# Minibinder mutations against a Hexamita inflata cystatin domain

Target, a cystatin domain from Hexamita inflata: MSCGHNCKCGGVQQQTNTDLDEMVRAGLVQKLEEKGKHFVKVTKKTTQVVSGIMYSLELELQEGKAFVKLWAKADRTFELVEYKDL

Starting binder, a 72-residue minibinder: SEAEDRAFVRFMINWIQLALSQGKFRAAVEAARTLFRRMGVDPNDPEQLRRFGRKYPDAGRLAMDVLRAANQ

Structure prediction before any mutation:
Amino acid sequence: MSCGHNCKCGGVQQQTNTDLDEMVRAGLVQKLEEKGKHFVKVTKKTTQVVSGIMYSLELELQEGKAFVKLWAKADRTFELVEYKDL
Amino acid sequence: SEAEDRAFVRFMINWIQLALSQGKFRAAVEAARTLFRRMGVDPNDPEQLRRFGRKYPDAGRLAMDVLRAANQ
């Protein structure tokens, strides 16, 4: 029952960490809905420290793929700095 | 609400940790100060710190470690 290969297989490598904090995900969903877009999932994520966190995200939407830059600010507000249909 | 506060505190922890990982110590200090300000905690008041730390021990420890390092 012991297996080193199962440990390797069980350690599925996330090549990118695409998880979003609950606050950030809720803000993203709201900003997308204001544009008539319906969030499905994040497929790529990078982050940059600014006054807050700038998220550069590739998204899957019901409408298709998109790229966004989302600024999550310390006052719990969000700004959709860039939106581009892909 | 308490759920919204926990989500905010988690976001602030991530911001501080991200800043530290990038060597952006001044940004980490500003994030730590912002956390206490937005949560209504005076970091110079031991009772407020103790109360905050009981509710958010990881955030309290991280933010205070950053602020103490800033005073060195």

The site on the target takes in a helix (Glu22, Met23, Val24), strands (Thr47, Val49, Ile53, Tyr55, Ala72, Lys73, Arg76) and loops (Asp21, Ser51, Gly52, Ala74, Asp75). The binder meets it mainly with helix 1, where Phe8, Phe11, Trp15, Leu18 and Ala19 rest on largely nonpolar surface. Binder Asp5 forms a salt bridge with target Arg76, and binder Asn14 hydrogen bonds to target Asp21.

All structures and outcomes here are computed, and none has been confirmed by experiment.

## 1. p.Ala7Arg + p.Arg38His

With p.Ala7Arg + p.Arg38His, predicted binding goes down relative to the starting binder. In helix 1, the new Arg7 keeps alanine's contact with target Met23 and adds a salt bridge to target Glu22, but neighbouring Phe8 loses its own contact with Met23. In helix 2, Arg38 lies against target Asp75, whereas the shorter histidine only grazes Asp75 and Ala74. The lost packing may outweigh the new charge pair, though either mutation could be responsible. The starting binder remains the best design so far.

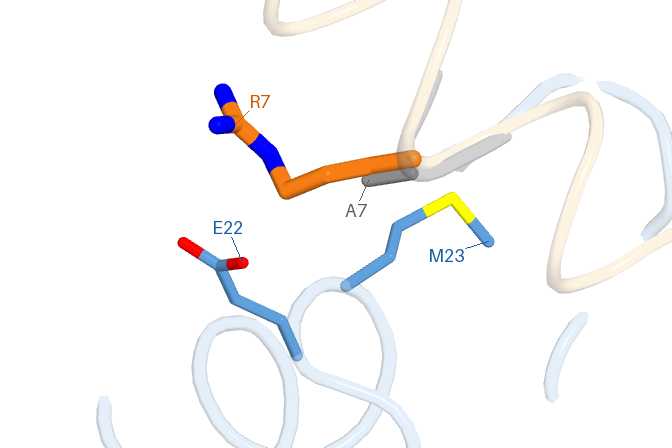
Close-up of p.Ala7Arg by target Glu22 and Met23, with the old side chain gray, the new one orange and target residues blue. Here and below, any dashes link polar atoms that lie close in one sampled model; the text counts only contacts that most of the models share.

## 2. p.Trp15Leu

p.Trp15Leu leaves the binder a much stronger one in the prediction. Trp15, in helix 1, covers target Ser51, Gly52, Ile53 and Ala74 and hydrogen bonds to the Gly52 backbone. Leucine gives up that bond, Ser51 and Ala74, but keeps Gly52 and Ile53 and picks up Val49. Binder Met12 now reaches Ala74. A compact aliphatic side chain probably fits this patch better than the bulky indole and lets the helix settle against it. This becomes the best design so far.

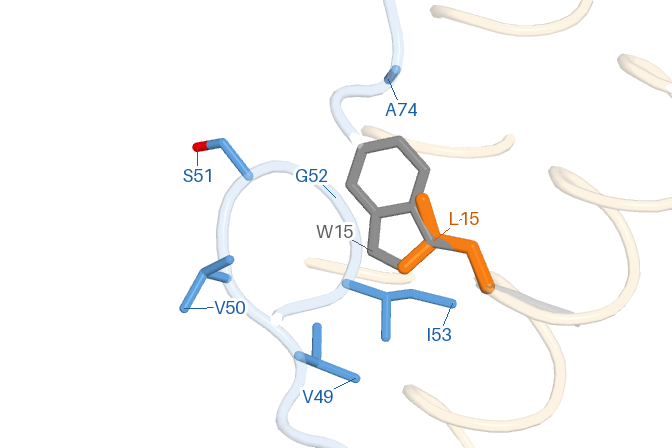
Close-up of p.Trp15Leu with target residues Val49 to Ile53 and Ala74.

## 3. p.Lys24Gln + p.Arg38Asn

Adding p.Lys24Gln + p.Arg38Asn to the best design so far improves its modelled grip on the target. In the binder's loop, Gln24 still lies against target Val49 but lacks lysine's hydrogen bond to that residue's backbone. Asn38 trades arginine's packing on target Asp75 for faint contact with Ala74 and Arg76, and binder Ala7 comes against target Met23.

These contacts do not readily explain the gain. Removing a positive charge near target Arg76 could help, but neither mutation is tested alone. Both are carried forward.

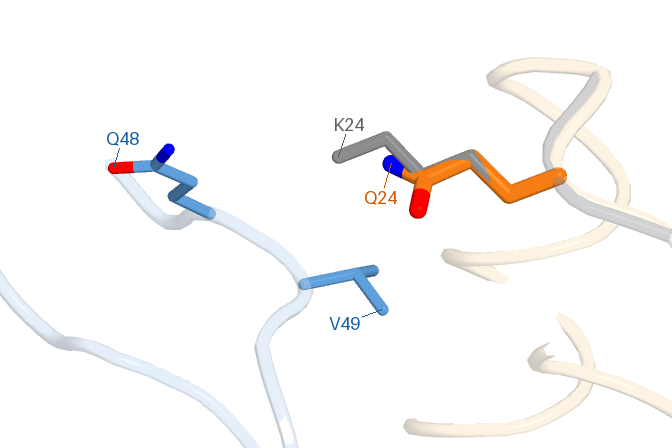
Close-up of p.Lys24Gln beside target Gln48 and Val49.

## 4. p.Phe11Arg

When evaluated, p.Phe11Arg greatly hurts predicted binding. Phe11, in helix 1, sits among target Met23, Val24, Ile53 and Ala72, bridging the target's helix and strands. With arginine there, the binder has no reliable placement, so new contacts cannot be described. The likely problem is the cost of burying a charged group in a nonpolar pocket. Phe11 stays.

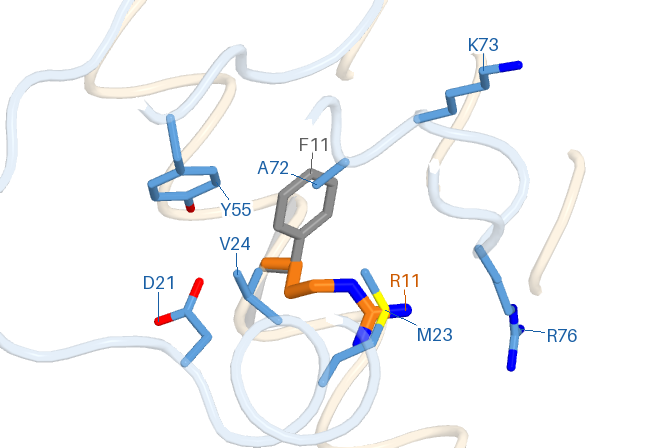
Close-up of p.Phe11Arg, laid onto the earlier design's pose, near target Met23, Val24, Tyr55 and Ala72.

## 5. p.Leu15Phe

Predicted binding goes down with p.Leu15Phe. Phenylalanine touches the same target residues as leucine (Val49, Gly52 and Ile53), so the contacts alone do not account for the drop. Taken with the result for tryptophan, it suggests that an aromatic ring is too large or too rigid for this spot. Leu15 is kept.

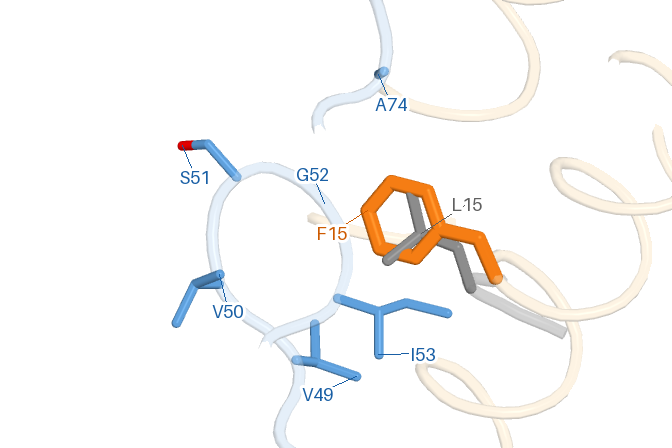
Close-up of p.Leu15Phe with target residues Val49 to Ile53 and Ala74.

## 6. p.Asn14His + p.Asn38Gln

p.Asn14His + p.Asn38Gln makes for a stronger predicted binder. His14, in helix 1, preserves asparagine's hydrogen bond to target Asp21. At position 38, where asparagine hardly reaches the target, glutamine makes a backbone hydrogen bond with target Arg76. Binder Arg10 also gains a salt bridge to target Glu22, and binder Thr34 settles on target Ala74.

The gain plausibly comes from these added contacts around the nonpolar centre, although it cannot be assigned to one mutation. Both join the best design so far.

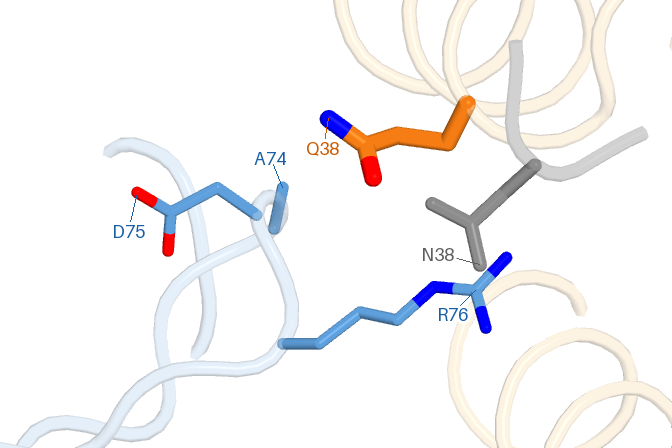
Close-up of p.Asn38Gln next to target Ala74, Asp75 and Arg76.

## 7. p.Phe8Tyr + p.Phe11Ile

Grafting p.Phe8Tyr + p.Phe11Ile onto the best design so far sharply loosens its computed grip. Phe8, in helix 1, packs against target Met23, Ala74 and Arg76. Tyrosine keeps Arg76 and hydrogen bonds to the Ala74 backbone, but leaves Met23. Ile11 holds on to target Met23 and Val24 and touches Asp21, yet misses Ile53 and Ala72.

Binder Arg10 gains a salt bridge to target Asp21, while His14 loses its bond there and Leu18 comes off target Ile53. The new polar contacts seem a poor exchange for a filled pocket. Neither mutation is kept.

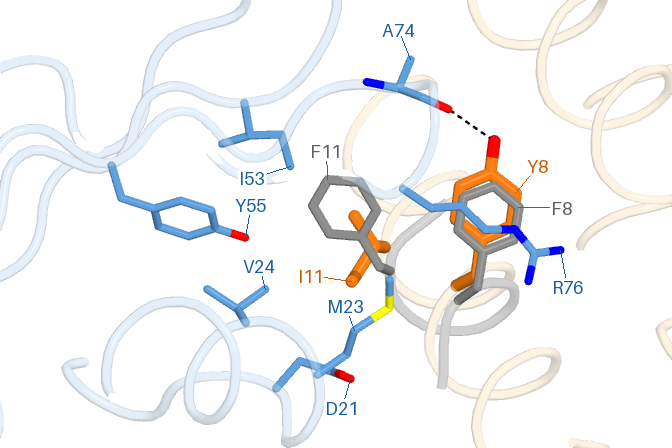
Close-up of p.Phe8Tyr + p.Phe11Ile among target Asp21, Met23, Val24, Ile53, Ala74 and Arg76.

## 8. p.His14Glu + p.Leu15Lys

The pair p.His14Glu + p.Leu15Lys does major harm to predicted binding, and no trustworthy pose emerges. Glutamate replaces the hydrogen bond partner of target Asp21 with a like charge. Lysine brings a charge to where leucine covers target Val49, Gly52 and Ile53. Either could plausibly disrupt the interface, and both are discarded.

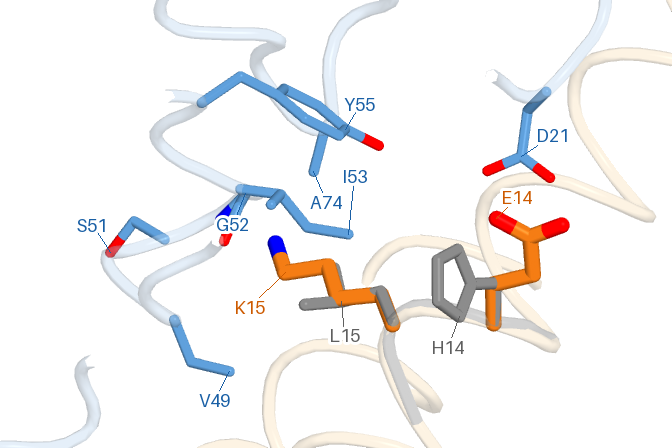
Close-up of p.His14Glu + p.Leu15Lys, laid onto the earlier design's pose, near target Asp21, Val49, Gly52 and Ile53.

## 9. p.Leu15Met + p.Glu30Tyr

With p.Leu15Met + p.Glu30Tyr, expected binding falls. Met15 keeps target Gly52 and Ile53 but loses Val49, as does binder Gln24. In helix 2, Tyr30 rests on target Ser51, which glutamate only brushes. That extra contact may not make up for thinner cover over Val49, though the two effects are not separated. The best design so far is unchanged.

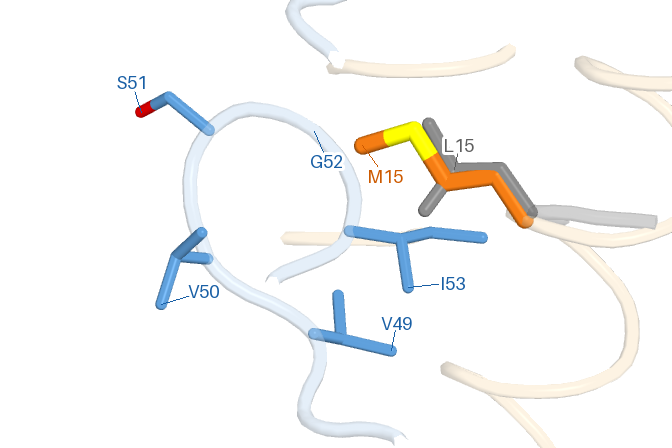
Close-up of p.Leu15Met with target residues Val49 to Ile53.

## 10. p.Leu18His + p.Ala19Ile

p.Leu18His + p.Ala19Ile leaves a far weaker binder in the model. Leu18, late in helix 1, spans target Val49 and Ile53. Histidine keeps Val49 and hydrogen bonds to target Thr47, but gives up Ile53. Ile19 touches Val49 just as alanine does, while binder Gln24 loses that contact. A polar ring may suit this greasy surface poorly, and the larger residue at 19 may crowd Val49. The pair is dropped.

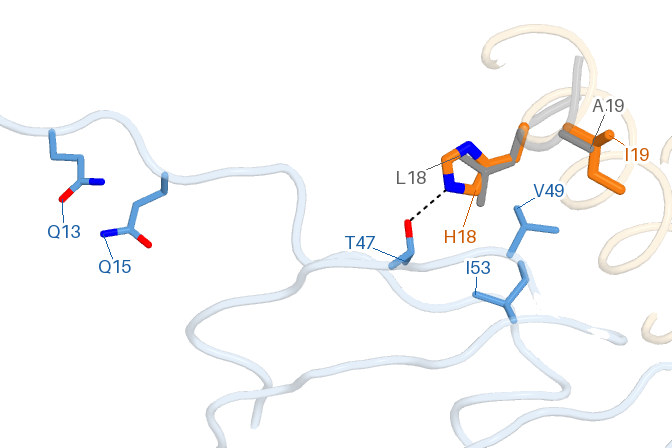
Close-up of p.Leu18His + p.Ala19Ile near target Thr47, Val49 and Ile53.

## 11. p.Leu18Ile + p.Gln22Arg

Introducing p.Leu18Ile + p.Gln22Arg leaves the predicted grip about the same. Ile18 keeps target Val49 but loses Ile53. Binder Gln22, at the end of helix 1, by now only skims Val49, whereas arginine hydrogen bonds to both the side chain and the backbone of target Thr47. A loss and a gain may cancel, or both may be minor. Neither mutation is carried forward.

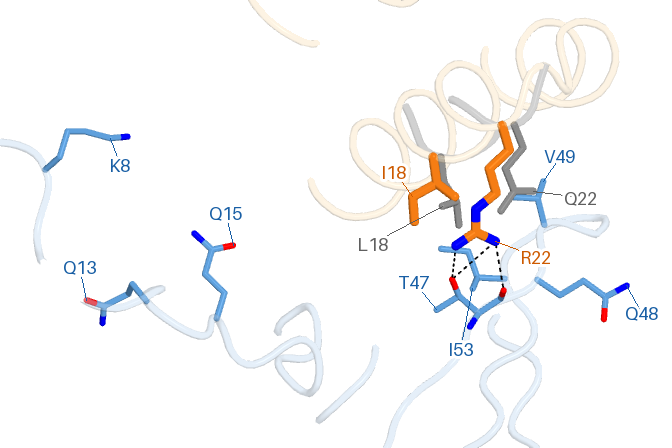
Close-up of p.Leu18Ile + p.Gln22Arg near target Thr47, Gln48, Val49 and Ile53.

## 12. p.Phe11Lys + p.Gln22Met

On evaluation, p.Phe11Lys + p.Gln22Met severely hurts computed binding, and the binder's position becomes uncertain. Methionine replaces a glutamine that scarcely meets target Val49, while lysine replaces the ring that fills the pocket of target Met23, Val24, Ile53 and Ala72. Since arginine alone at position 11 has a similar effect, lysine is the likelier cause. The best design so far stands.

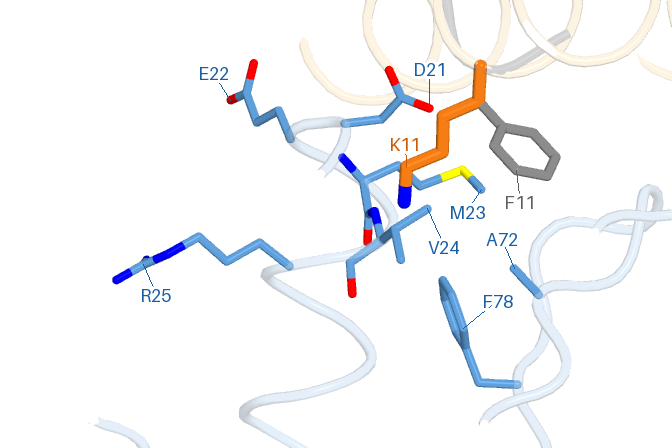
Close-up of p.Phe11Lys, laid onto the earlier design's pose, near target Met23, Val24 and Ala72.

## 13. p.Leu15Ile + p.Ala19Val

Modelled binding drops steeply with p.Leu15Ile + p.Ala19Val. Ile15 touches target Gly52 and Ile53 but no longer Val49, and Val19 keeps alanine's contact with Val49. Three other binder residues lose target contacts: Met12 with Ala74, Leu18 with Ile53 and Gln24 with Val49. Both new side chains branch close to the backbone, which is less favourable in a helix and may hold it away from the target. Leu15 and Ala19 remain.

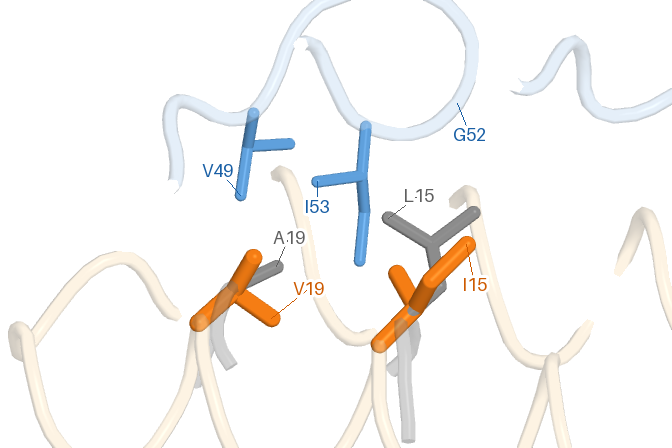
Close-up of p.Leu15Ile + p.Ala19Val against target Val49, Gly52 and Ile53.

## 14. p.Phe8Gln + p.Glu30Gly

p.Phe8Gln + p.Glu30Gly gives a much weaker predicted binder. Like tyrosine, Gln8 keeps target Arg76 and hydrogen bonds to the Ala74 backbone, but abandons Met23. Gly30 loses glutamate's light touch on target Ser51 and may destabilise helix 2.

Binder Arg10 switches from target Glu22 to Asp21, and His14 loses its bond to Asp21. Binder Thr34 leaves target Ala74, while Gln38 bonds to that residue's backbone. Once more, added hydrogen bonds appear not to replace nonpolar packing. Neither mutation is retained.

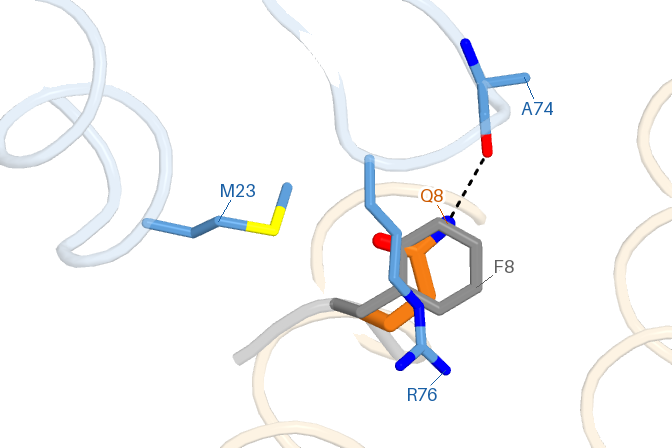
Close-up of p.Phe8Gln with target Met23, Ala74 and Arg76.

## 15. p.Gln22Asp + p.Gln38Phe

Grafting on p.Gln22Asp + p.Gln38Phe loosens the predicted grip. Binder Asp22 is as marginal against target Val49 as glutamine, but nearby Leu18 loses its packing there. Phe38 lies on target Asp75 and lacks the backbone hydrogen bond with Arg76. A nonpolar ring is probably a poor match for this charged edge, though the loss at Val49 may matter too. Both glutamines stay.

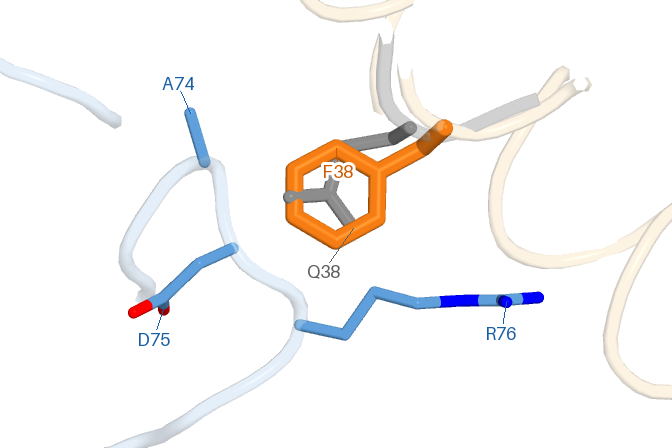
Close-up of p.Gln38Phe next to target Ala74, Asp75 and Arg76.

## 16. p.Ala7Phe + p.Phe8Asp

The combination p.Ala7Phe + p.Phe8Asp badly hurts predicted binding and yields no dependable complex. Ala7 is in only slight contact with target Glu22 and Met23, while Phe8 covers Met23, Ala74 and Arg76. Aspartate is short and charged, so it probably cannot replace that cover, even with Arg76 nearby. A ring at position 7 does not rescue the design and could itself interfere. Both mutations are set aside.

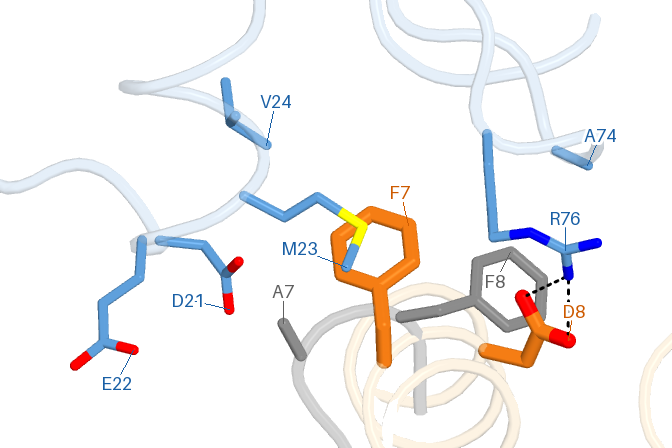
Close-up of p.Ala7Phe + p.Phe8Asp, laid onto the earlier design's pose, near target Glu22, Met23, Ala74 and Arg76.

## The best design

Design 6 is the best overall: SEAEDRAFVRFMIHLIQLALSQGQFRAAVEAARTLFRQMGVDPNDPEQLRRFGRKYPDAGRLAMDVLRAANQ

It differs from the start by p.Asn14His + p.Trp15Leu + p.Lys24Gln + p.Arg38Gln. It is predicted to bind far better, and its interface is modelled with confidence.

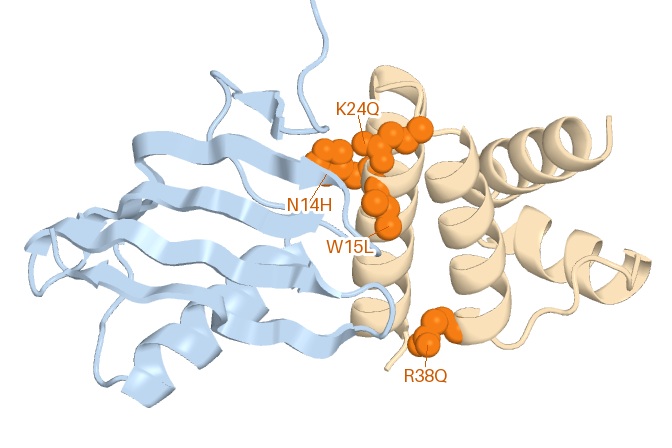
The whole final complex, with the target pale blue, the binder pale orange and side chains that differ from the start as orange spheres.

## What this target wants from a binder

The predictions favour a closely fitted nonpolar face on helix 1. Binder Phe11 fills the pocket of target Met23, Val24, Ile53 and Ala72, and Phe8 covers Met23, Ala74 and Arg76. Leucine is the best residue tried at position 15, over target Val49, Gly52 and Ile53, where it beats both tryptophan and phenylalanine in direct comparisons. Leu18 and a small Ala19 complete the cover of Val49, although Ile18 is tolerated alongside Arg22.

Around the rim, the predictions favour polar partners: binder Asp5 for target Arg76, Arg10 for Glu22, His14 for Asp21, and a neutral Gln38 near Arg76. The mutations to Gln24, His14 and Gln38 are supported only as members of pairs.

The clearest thing to avoid is charge in the nonpolar face, above all at position 11. Designs with polar replacements at 8 or 18, a charge at 15, or larger residues at 19 also fare badly, though each carries a second mutation. In these models, a new hydrogen bond or salt bridge seldom pays for lost packing on target Met23, Val49 or Ile53.